Side-chain replacements in a minibinder against an Actinomycetes VOC domain protein

A proline at the head of a loop, followed by glutamate, valine, lysine and isoleucine, marks the binding site on the target, a VOC domain-containing protein from Actinomycetes. The starting binder has 92 residues and three helices. All structures and binding effects described here are computed, and none has been measured.

Target sequence: MASFIRNVSFDCADPYALAQFWSEVIGHPVHPDSAPGDTEVVIEPPQGPRLFFQAVPEVKIVKNRVHVCLQPGDRNRDAEVDRLVALGAQVFADRRTTDGDGWVVLLDPDGNEFCLTRP

Starting binder: GKSIEELKVEYLALAKIHRAQQQQIALDYAKRKKLSAEKYATQLAFVEASYQRAVRGIVAYAIRATLEANGIVTPKIQKRRRKRKKYLGHPQ

Predicted structure:
């Protein structure tokens, strides 16, 4: 029997704060037992792996070699980029094309790269 | 290796570097998209908030590590504090 992906894990400065950002990104609440100051926080979507957030003192300095890739749901991709920026993401590289192709590389509040692909 | 204090100093220096990188990313984006002053200021506020969370996390780490290194243990697991106690008194 092969292994399966249990968690996508985020080492971060403030698990509760970063989890709230990702909760808004994926539209699923943090685990209801979560509180500010918790050193471990989880989001358990009904499908796919859990998002697990763990407090570490190390700061991200170099690019990640693994990153999350998102596809917009029922929302226009340009509007989704604007929504993510309003939540505190930063656009790191904007590779969108006028024909609706391409992608956007964003950073979450801790500086983790993630992508928003075409619908 | 490094002592707790040396690690704290190093992590704080790296947090400042990371803030500067994020500030530059925000500035480049504001120029490219011709953001209003208000939208640019909002992005800088996110960067500052992220920096302050990093600083607090580093300080909290150093405090915990220092206490542990000196044999002072006052840990309290917070996950169970929301469960109702069955009694105002005890025992268990």
């Amino acid at each position: 029997m092969a292994s399966f992906i249990r968690n996508v894990s985020f080492d971060c400065a403030d698990p509760y704060a970063l989890a709230q950002f990702w909760s808004e990104v994926i539209g699923h609440p943090v685990h209801p037992d979560s509180a500010p100051g918790d050193t471990e926080v989880v989001i358990e979507p009904p499908q796919g792996p859990r998002l697990f957030f763990q407090a570490v003192p190390e700061v991200k300095i170099v690019k990640n070699r693994v990153h999350v890739c998102l596809q917009p749901g029922d929302r226009n991709r340009d509007a989704e980029v604007d929504r993510l920026v309003a939540l505190g993401a930063q656009v790191f590289a904007d590779r969108r094309t006028t024909d609706g192709d391409g992608w956007v590389v964003l950073l979450d509040p801790d500086g983790n790269e993630f992508c928003l692909t075409r619908p | 290796g490094k002592s707790i204090e040396e690690l704290k100093v190093e992590y704080l220096a790296l947090a400042k570097i990371h803030r500067a990188q994020q500030q530059q990313i925000a500035l480049d984006y504001a120029k490219r998209k011709k953001l209003s002053a208000e939208k640019y200021a909002t992005q800088l506020a996110f960067v500052e908030a992220s920096y302050q969370r990093a600083v607090r996390g580093i300080v909290a780490y150093a405090i915990r590590a220092t206490l542990e290194a000196n044999g002072i243990v006052t840990p309290k697991i917070q996950k169970r504090r929301r469960k109702r106690k069955k009694y105002l008194g005890h025992p268990q």

In the starting model, binder helix 1 runs from the target's P57–I61 loop to its Q90–F92 strand, while helix 2 meets target P57, A86–G88, P109, D14 and A17. Each design is made from, and compared with, the incumbent, the best design so far. Replacements always refer to the binder.

Y11W + A26N is predicted to be very harmful. Binder Y11 originally rests on target P57 and E58 and hydrogen-bonds to E58, while binder A26 grazes target Q90. Tryptophan is bulkier and lacks the hydroxyl, but the variant cannot be placed reliably, so the responsible replacement is unknown.

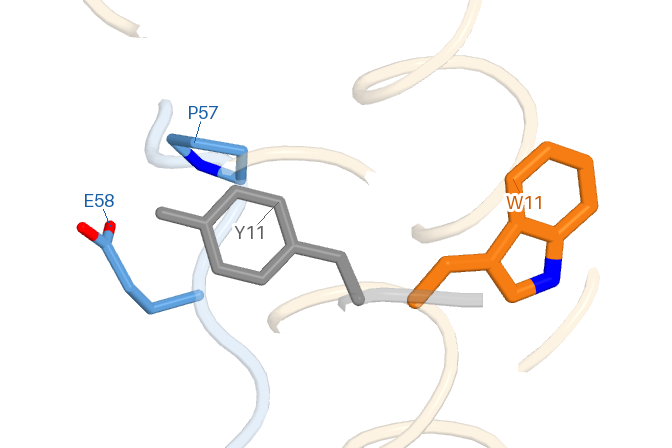
Y11W near target P57 and E58, with the variant overlaid on the earlier pose, the old side chain gray, the new one orange and target residues blue. Only one of the repeated predictions is pictured each time, with dashes for its possible hydrogen bonds; a bond that most other predictions lack is treated as absent in the text.

I58F is strongly disfavored by the calculation. Binder I58, on helix 2, only brushes target P57 and V59, yet phenylalanine here leaves no dependable binding mode. The ring may be too large for the space beside this loop.

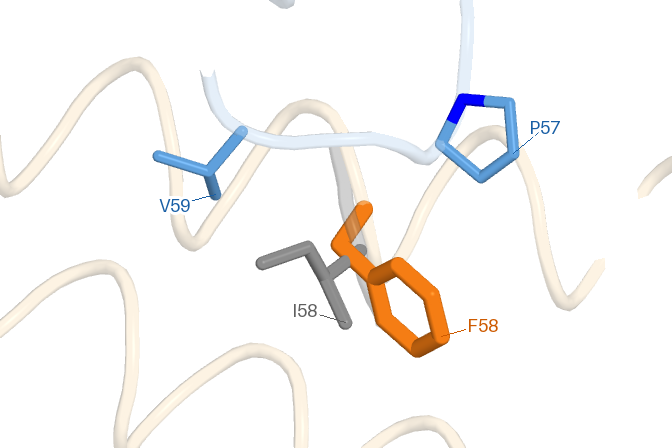
I58F beside target P57 and V59.

The calculation heavily disfavors L14Y + A26I + V47D + R81Y. In the incumbent, binder L14 lies against target I61, binder A26 and V47 skim target Q90, and binder R81 skims target A35. Added bulk or the new negative charge could interfere, but no convincing complex emerges to distinguish these possibilities.

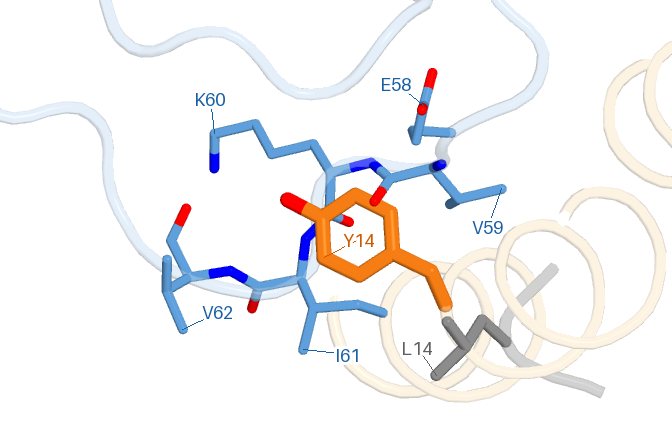
L14Y near target E58 through V62, overlaid on the earlier pose.

H18F + F46K + A54P + R82K is predicted to do substantial harm. Binder H18 sits on target V59 and binder F46 on target A86–G88, whereas binder A54 hardly reaches target A13 and binder R82 has no stable partner. The variant's placement is uncertain. Proline within helix 2 is a plausible culprit, since it interrupts backbone hydrogen bonding, but it is not tested alone.

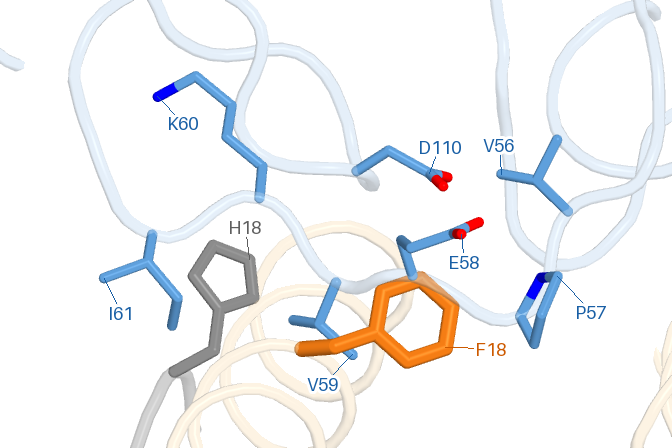
H18F near target V56 through I61 and D110, overlaid on the earlier pose.

I25V + A26M is strongly disfavored. Binder I25 covers target Q90 and F92, with binder A26 at the fringe of Q90. Shortening one side chain and lengthening its neighbor may spoil the fit to this strand, although the model offers no trustworthy arrangement to confirm it.

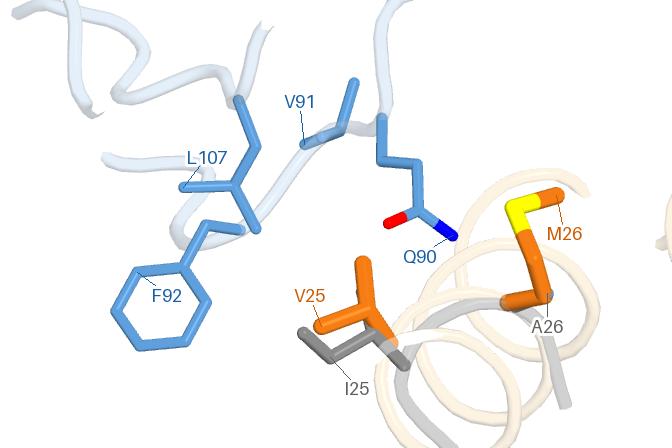
I25V + A26M near target Q90, V91, F92 and L107, overlaid on the earlier pose.

K76Q is predicted to be helpful and gives the new incumbent. Neither lysine nor glutamine at this helix 3 position holds a steady contact with the target. The binder shifts, however, bringing its I58 onto target P57 and its K79 into a salt bridge with target D38. The benefit therefore seems indirect, and local contacts do not explain the shift.

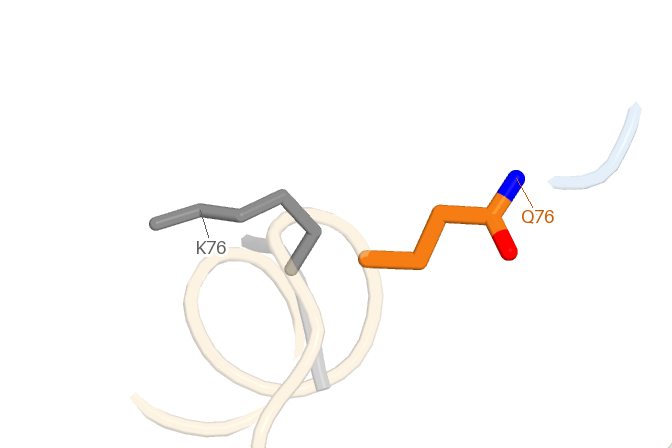
K76Q, with no target residue close enough to draw.

For A15S + H18Q + Q43W + R53I, the prediction is severe harm. In the incumbent, binder H18 contacts target V59 and hydrogen-bonds to the backbone of target K60, and binder R53 lies on target D14 and A17. Binder A15 just reaches target V59, and binder Q43 just reaches target V85, A89 and Q90. Losing the imidazole, or a positive charge beside an aspartate, could matter, but the variant has no reliable pose to inspect.

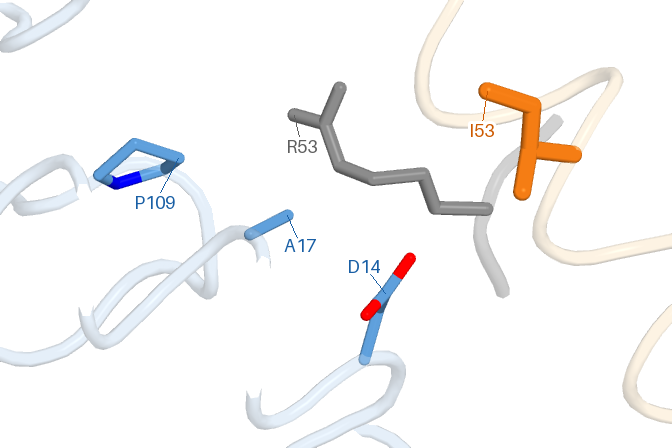
R53I near target D14, A17 and P109, overlaid on the earlier pose.

The calculation disfavors L14I. Both isomers lean on target I61, so the differences lie elsewhere. Binder H18 gains contact with target K60, and binder F46 with target Q90 and L107, but binder I25 leaves target Q90 and F92 and binder Q22 loses its backbone hydrogen bond to Q90. Branching close to the backbone may change how helix 1 sits, loosening its hold on the strand.

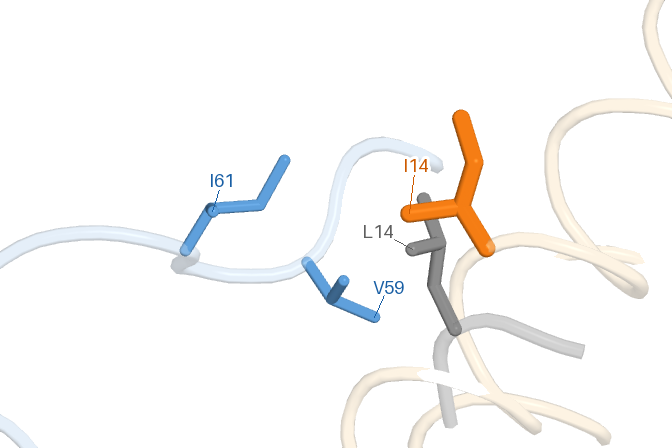
L14I beside target V59 and I61.

L14A + F46H is favored by the calculation and becomes the incumbent. Alanine retains only a light touch on target V59 and I61, suggesting that a large hydrophobic group is unnecessary there. Histidine keeps phenylalanine's contact with target G88 and adds a hydrogen bond to the backbone of target A86, as a polar ring can. The gain comes despite losing the bond from binder H18 to target K60 and the salt bridge from binder K33 to target D94, and it cannot be assigned to either replacement alone.

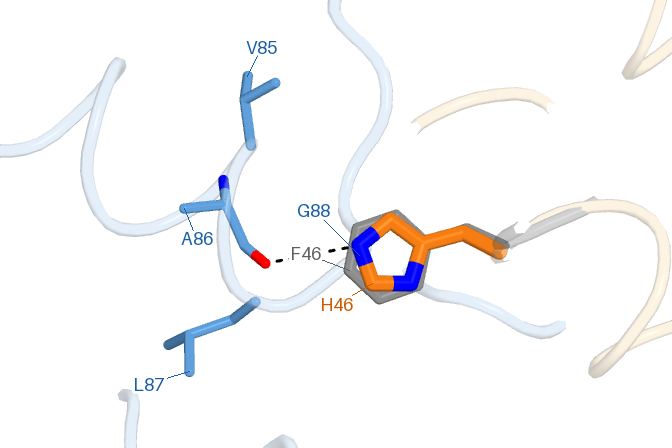
F46H beside target V85, A86, L87 and G88.

Q22R + Y61W + T66V + Q76A is predicted to be helpful, and all four replacements are carried forward. Binder R22 keeps glutamine's hydrogen bonds to target Q90 and P109, adds others to Q90 and the backbone of target D108, and lies along target L107. Arginine's long stem and multiple donors suit such a patch of backbone carbonyls. Binder W61 stays on target P57, as tyrosine did, while binder V66 and A76 have no lasting target contact.

Elsewhere in this design, binder I17 meets target I61 and the bonds from binder H18 and K33 return, while binder H46 loses its bond to target A86 and binder R53 leaves target A17. Arginine offers the most visible explanation for the gain, but its contribution is not isolated.

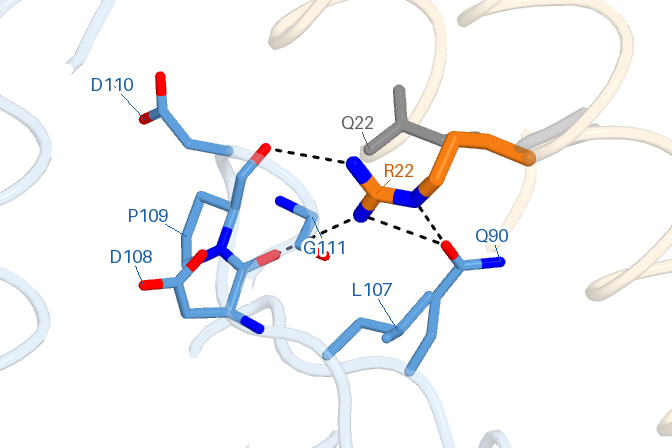
Q22R among target Q90, L107 and D108 through G111.

Y11A + K79E + K83Q + Y87R is predicted to be highly harmful. Alanine largely gives up the packing of binder Y11 on the target's P57 loop. On helix 3, binder K79 and K83 engage the acidic target residues D33 and D38, and K83 also E40, but neither glutamate nor glutamine holds on. Binder Y87 covers target V42, R50 and F52 and forms a backbone hydrogen bond to target N7, whereas arginine pairs with target D33 instead. This and a new salt bridge from binder R80 to target D38 apparently cannot offset the combined losses.

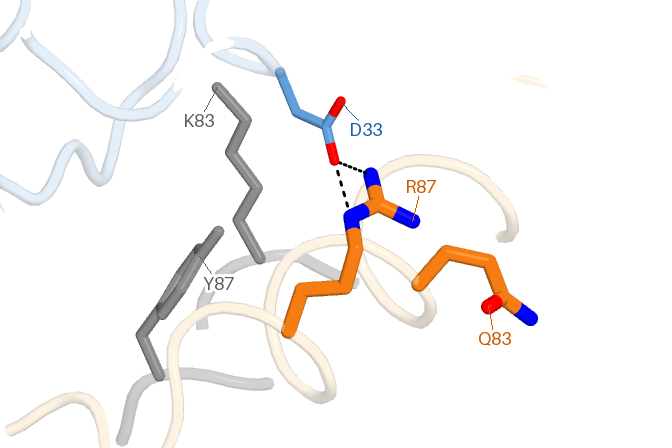
Y87R + K83Q near target D33, with the old binder overlaid on the new pose.

K83P is disfavored by the calculation. The lysine's salt bridges to target D33 and D38 and its contacts with target E40 all vanish. Binder K79 also loses its bonds to D33 and D38, and binder H18 leaves target V59, although binder R82 gains a bond to the D33 backbone. Proline removes a charge and probably distorts helix 3, and either effect could contribute.

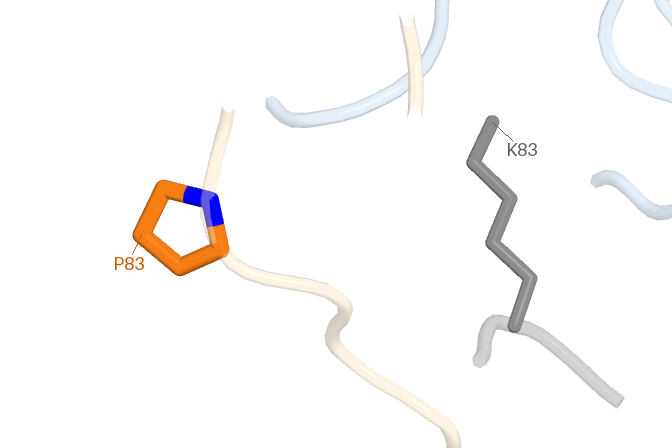
K83P with the old binder overlaid on the new pose and no target residue close enough to draw.

R22Y + R53F meets with strong disfavor in the calculation. Aromatic rings replace the arginine that bonds to target Q90, D108 and P109 and the arginine that rests on target D14. No credible pose remains, perhaps because these polar surfaces need flexible hydrogen-bond donors.

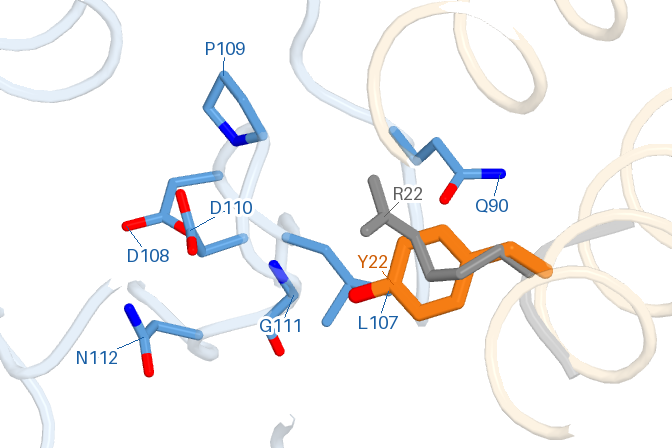
R22Y near target Q90 and L107 through N112, overlaid on the earlier pose.

Y11I + Q43L is predicted to be harmful. Isoleucine keeps the tyrosine's contact with target P57 but not with E58, and binder I58 also slips off P57. Leucine grazes only target V85, where glutamine also approached A89 and Q90. Reduced coverage of the proline loop is a reasonable explanation.

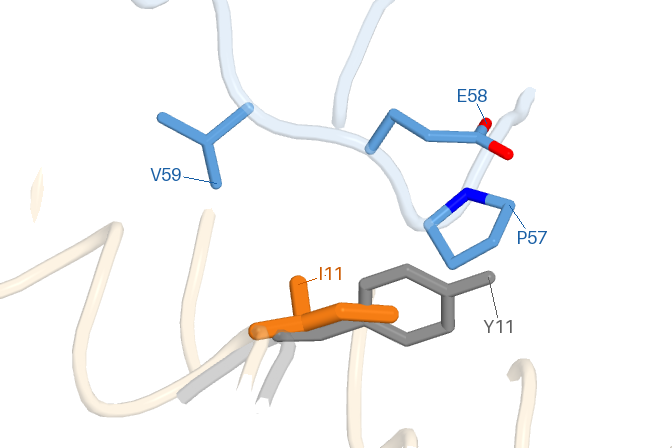
Y11I beside target P57, E58 and V59.

The calculation strongly disfavors Y11E + R80K. Glutamate still contacts target P57 and E58 and adds a hydrogen bond to the backbone of target V59, but it places a negative charge near E58. Lysine stays against target E40 without arginine's salt bridge, and binder I17 leaves target I61. Poorer charge matching at both positions may account for the result.

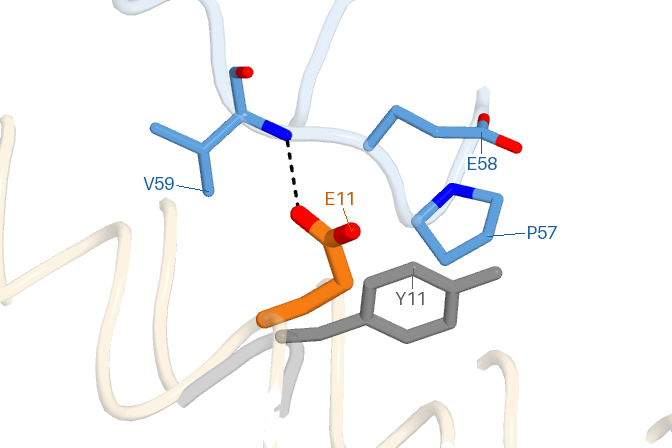
Y11E beside target P57, E58 and V59.

Y11F + Q21E + K33R + R64Q is predicted to be markedly harmful. Phenylalanine preserves the packing on target P57 and E58, and arginine preserves the salt bridge to target D94, still near the like charge of target R96. Position 21 loses a faint contact with target K60, and position 64 one with target T39. Binder H46 gains a bond to the backbone of target V85, but binder I17, R22 and R80 lose their links to target I61, D108 and E40, respectively. The modest local changes do not readily explain so large a decline.

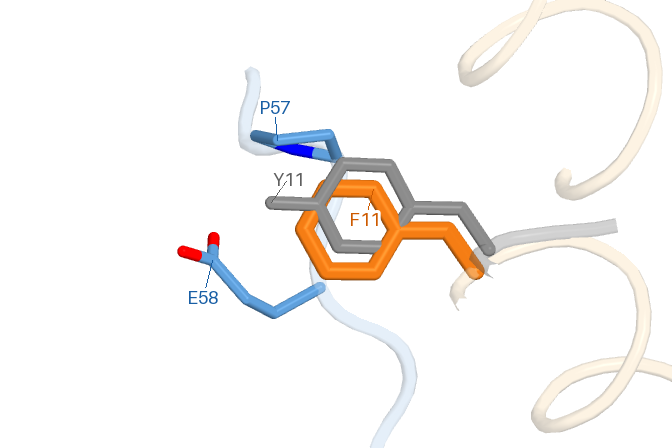
Y11F beside target P57 and E58.

The best design overall carries L14A + Q22R + F46H + Y61W + T66V + K76A relative to the start. It is predicted to bind far better, with a confidently modelled interface.

Final binder: GKSIEELKVEYLAAAKIHRAQRQQIALDYAKRKKLSAEKYATQLAHVEASYQRAVRGIVAWAIRAVLEANGIVTPAIQKRRRKRKKYLGHPQ

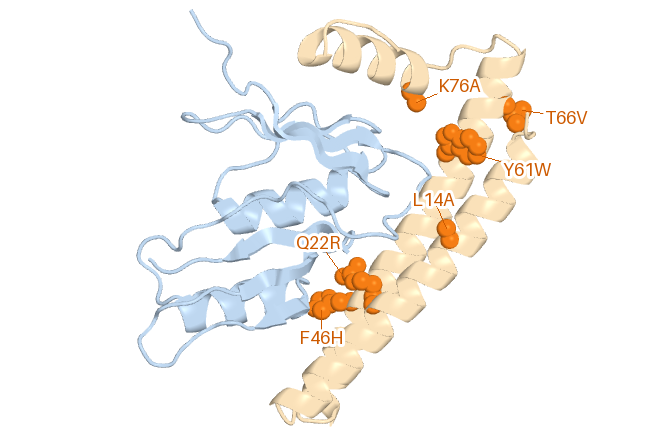
The final complex, with the target pale blue, the binder pale orange and side chains that differ from the start shown as orange spheres.

The predictions favor a binder that covers the target's P57–I61 loop with Y11, I17, H18, I58 and an aromatic residue at 61, and that accepts a small side chain at 14. Every design replacing Y11 fares worse, though always with other replacements present. Around target Q90–F92 and L107–P109, the favored arrangement combines hydrogen bonding from binder R22 and S50 with hydrophobic cover from binder I25 and Y29. Binder H46 lies on target G88, while binder K33 and R53 face target D94 and D14.

On helix 3, the models favor positive side chains at 79, 80, 83 and 84 against target D33, D38 and E40, with binder Y87 and L88 covering target F52. Single replacements argue against phenylalanine at binder position 58, isoleucine at 14, proline at 83 and the original lysine at 76. Combined replacements suggest, less firmly, avoiding acidic residues opposite the target's carboxylates, aromatic rings at 22 and 53, and larger residues at 26.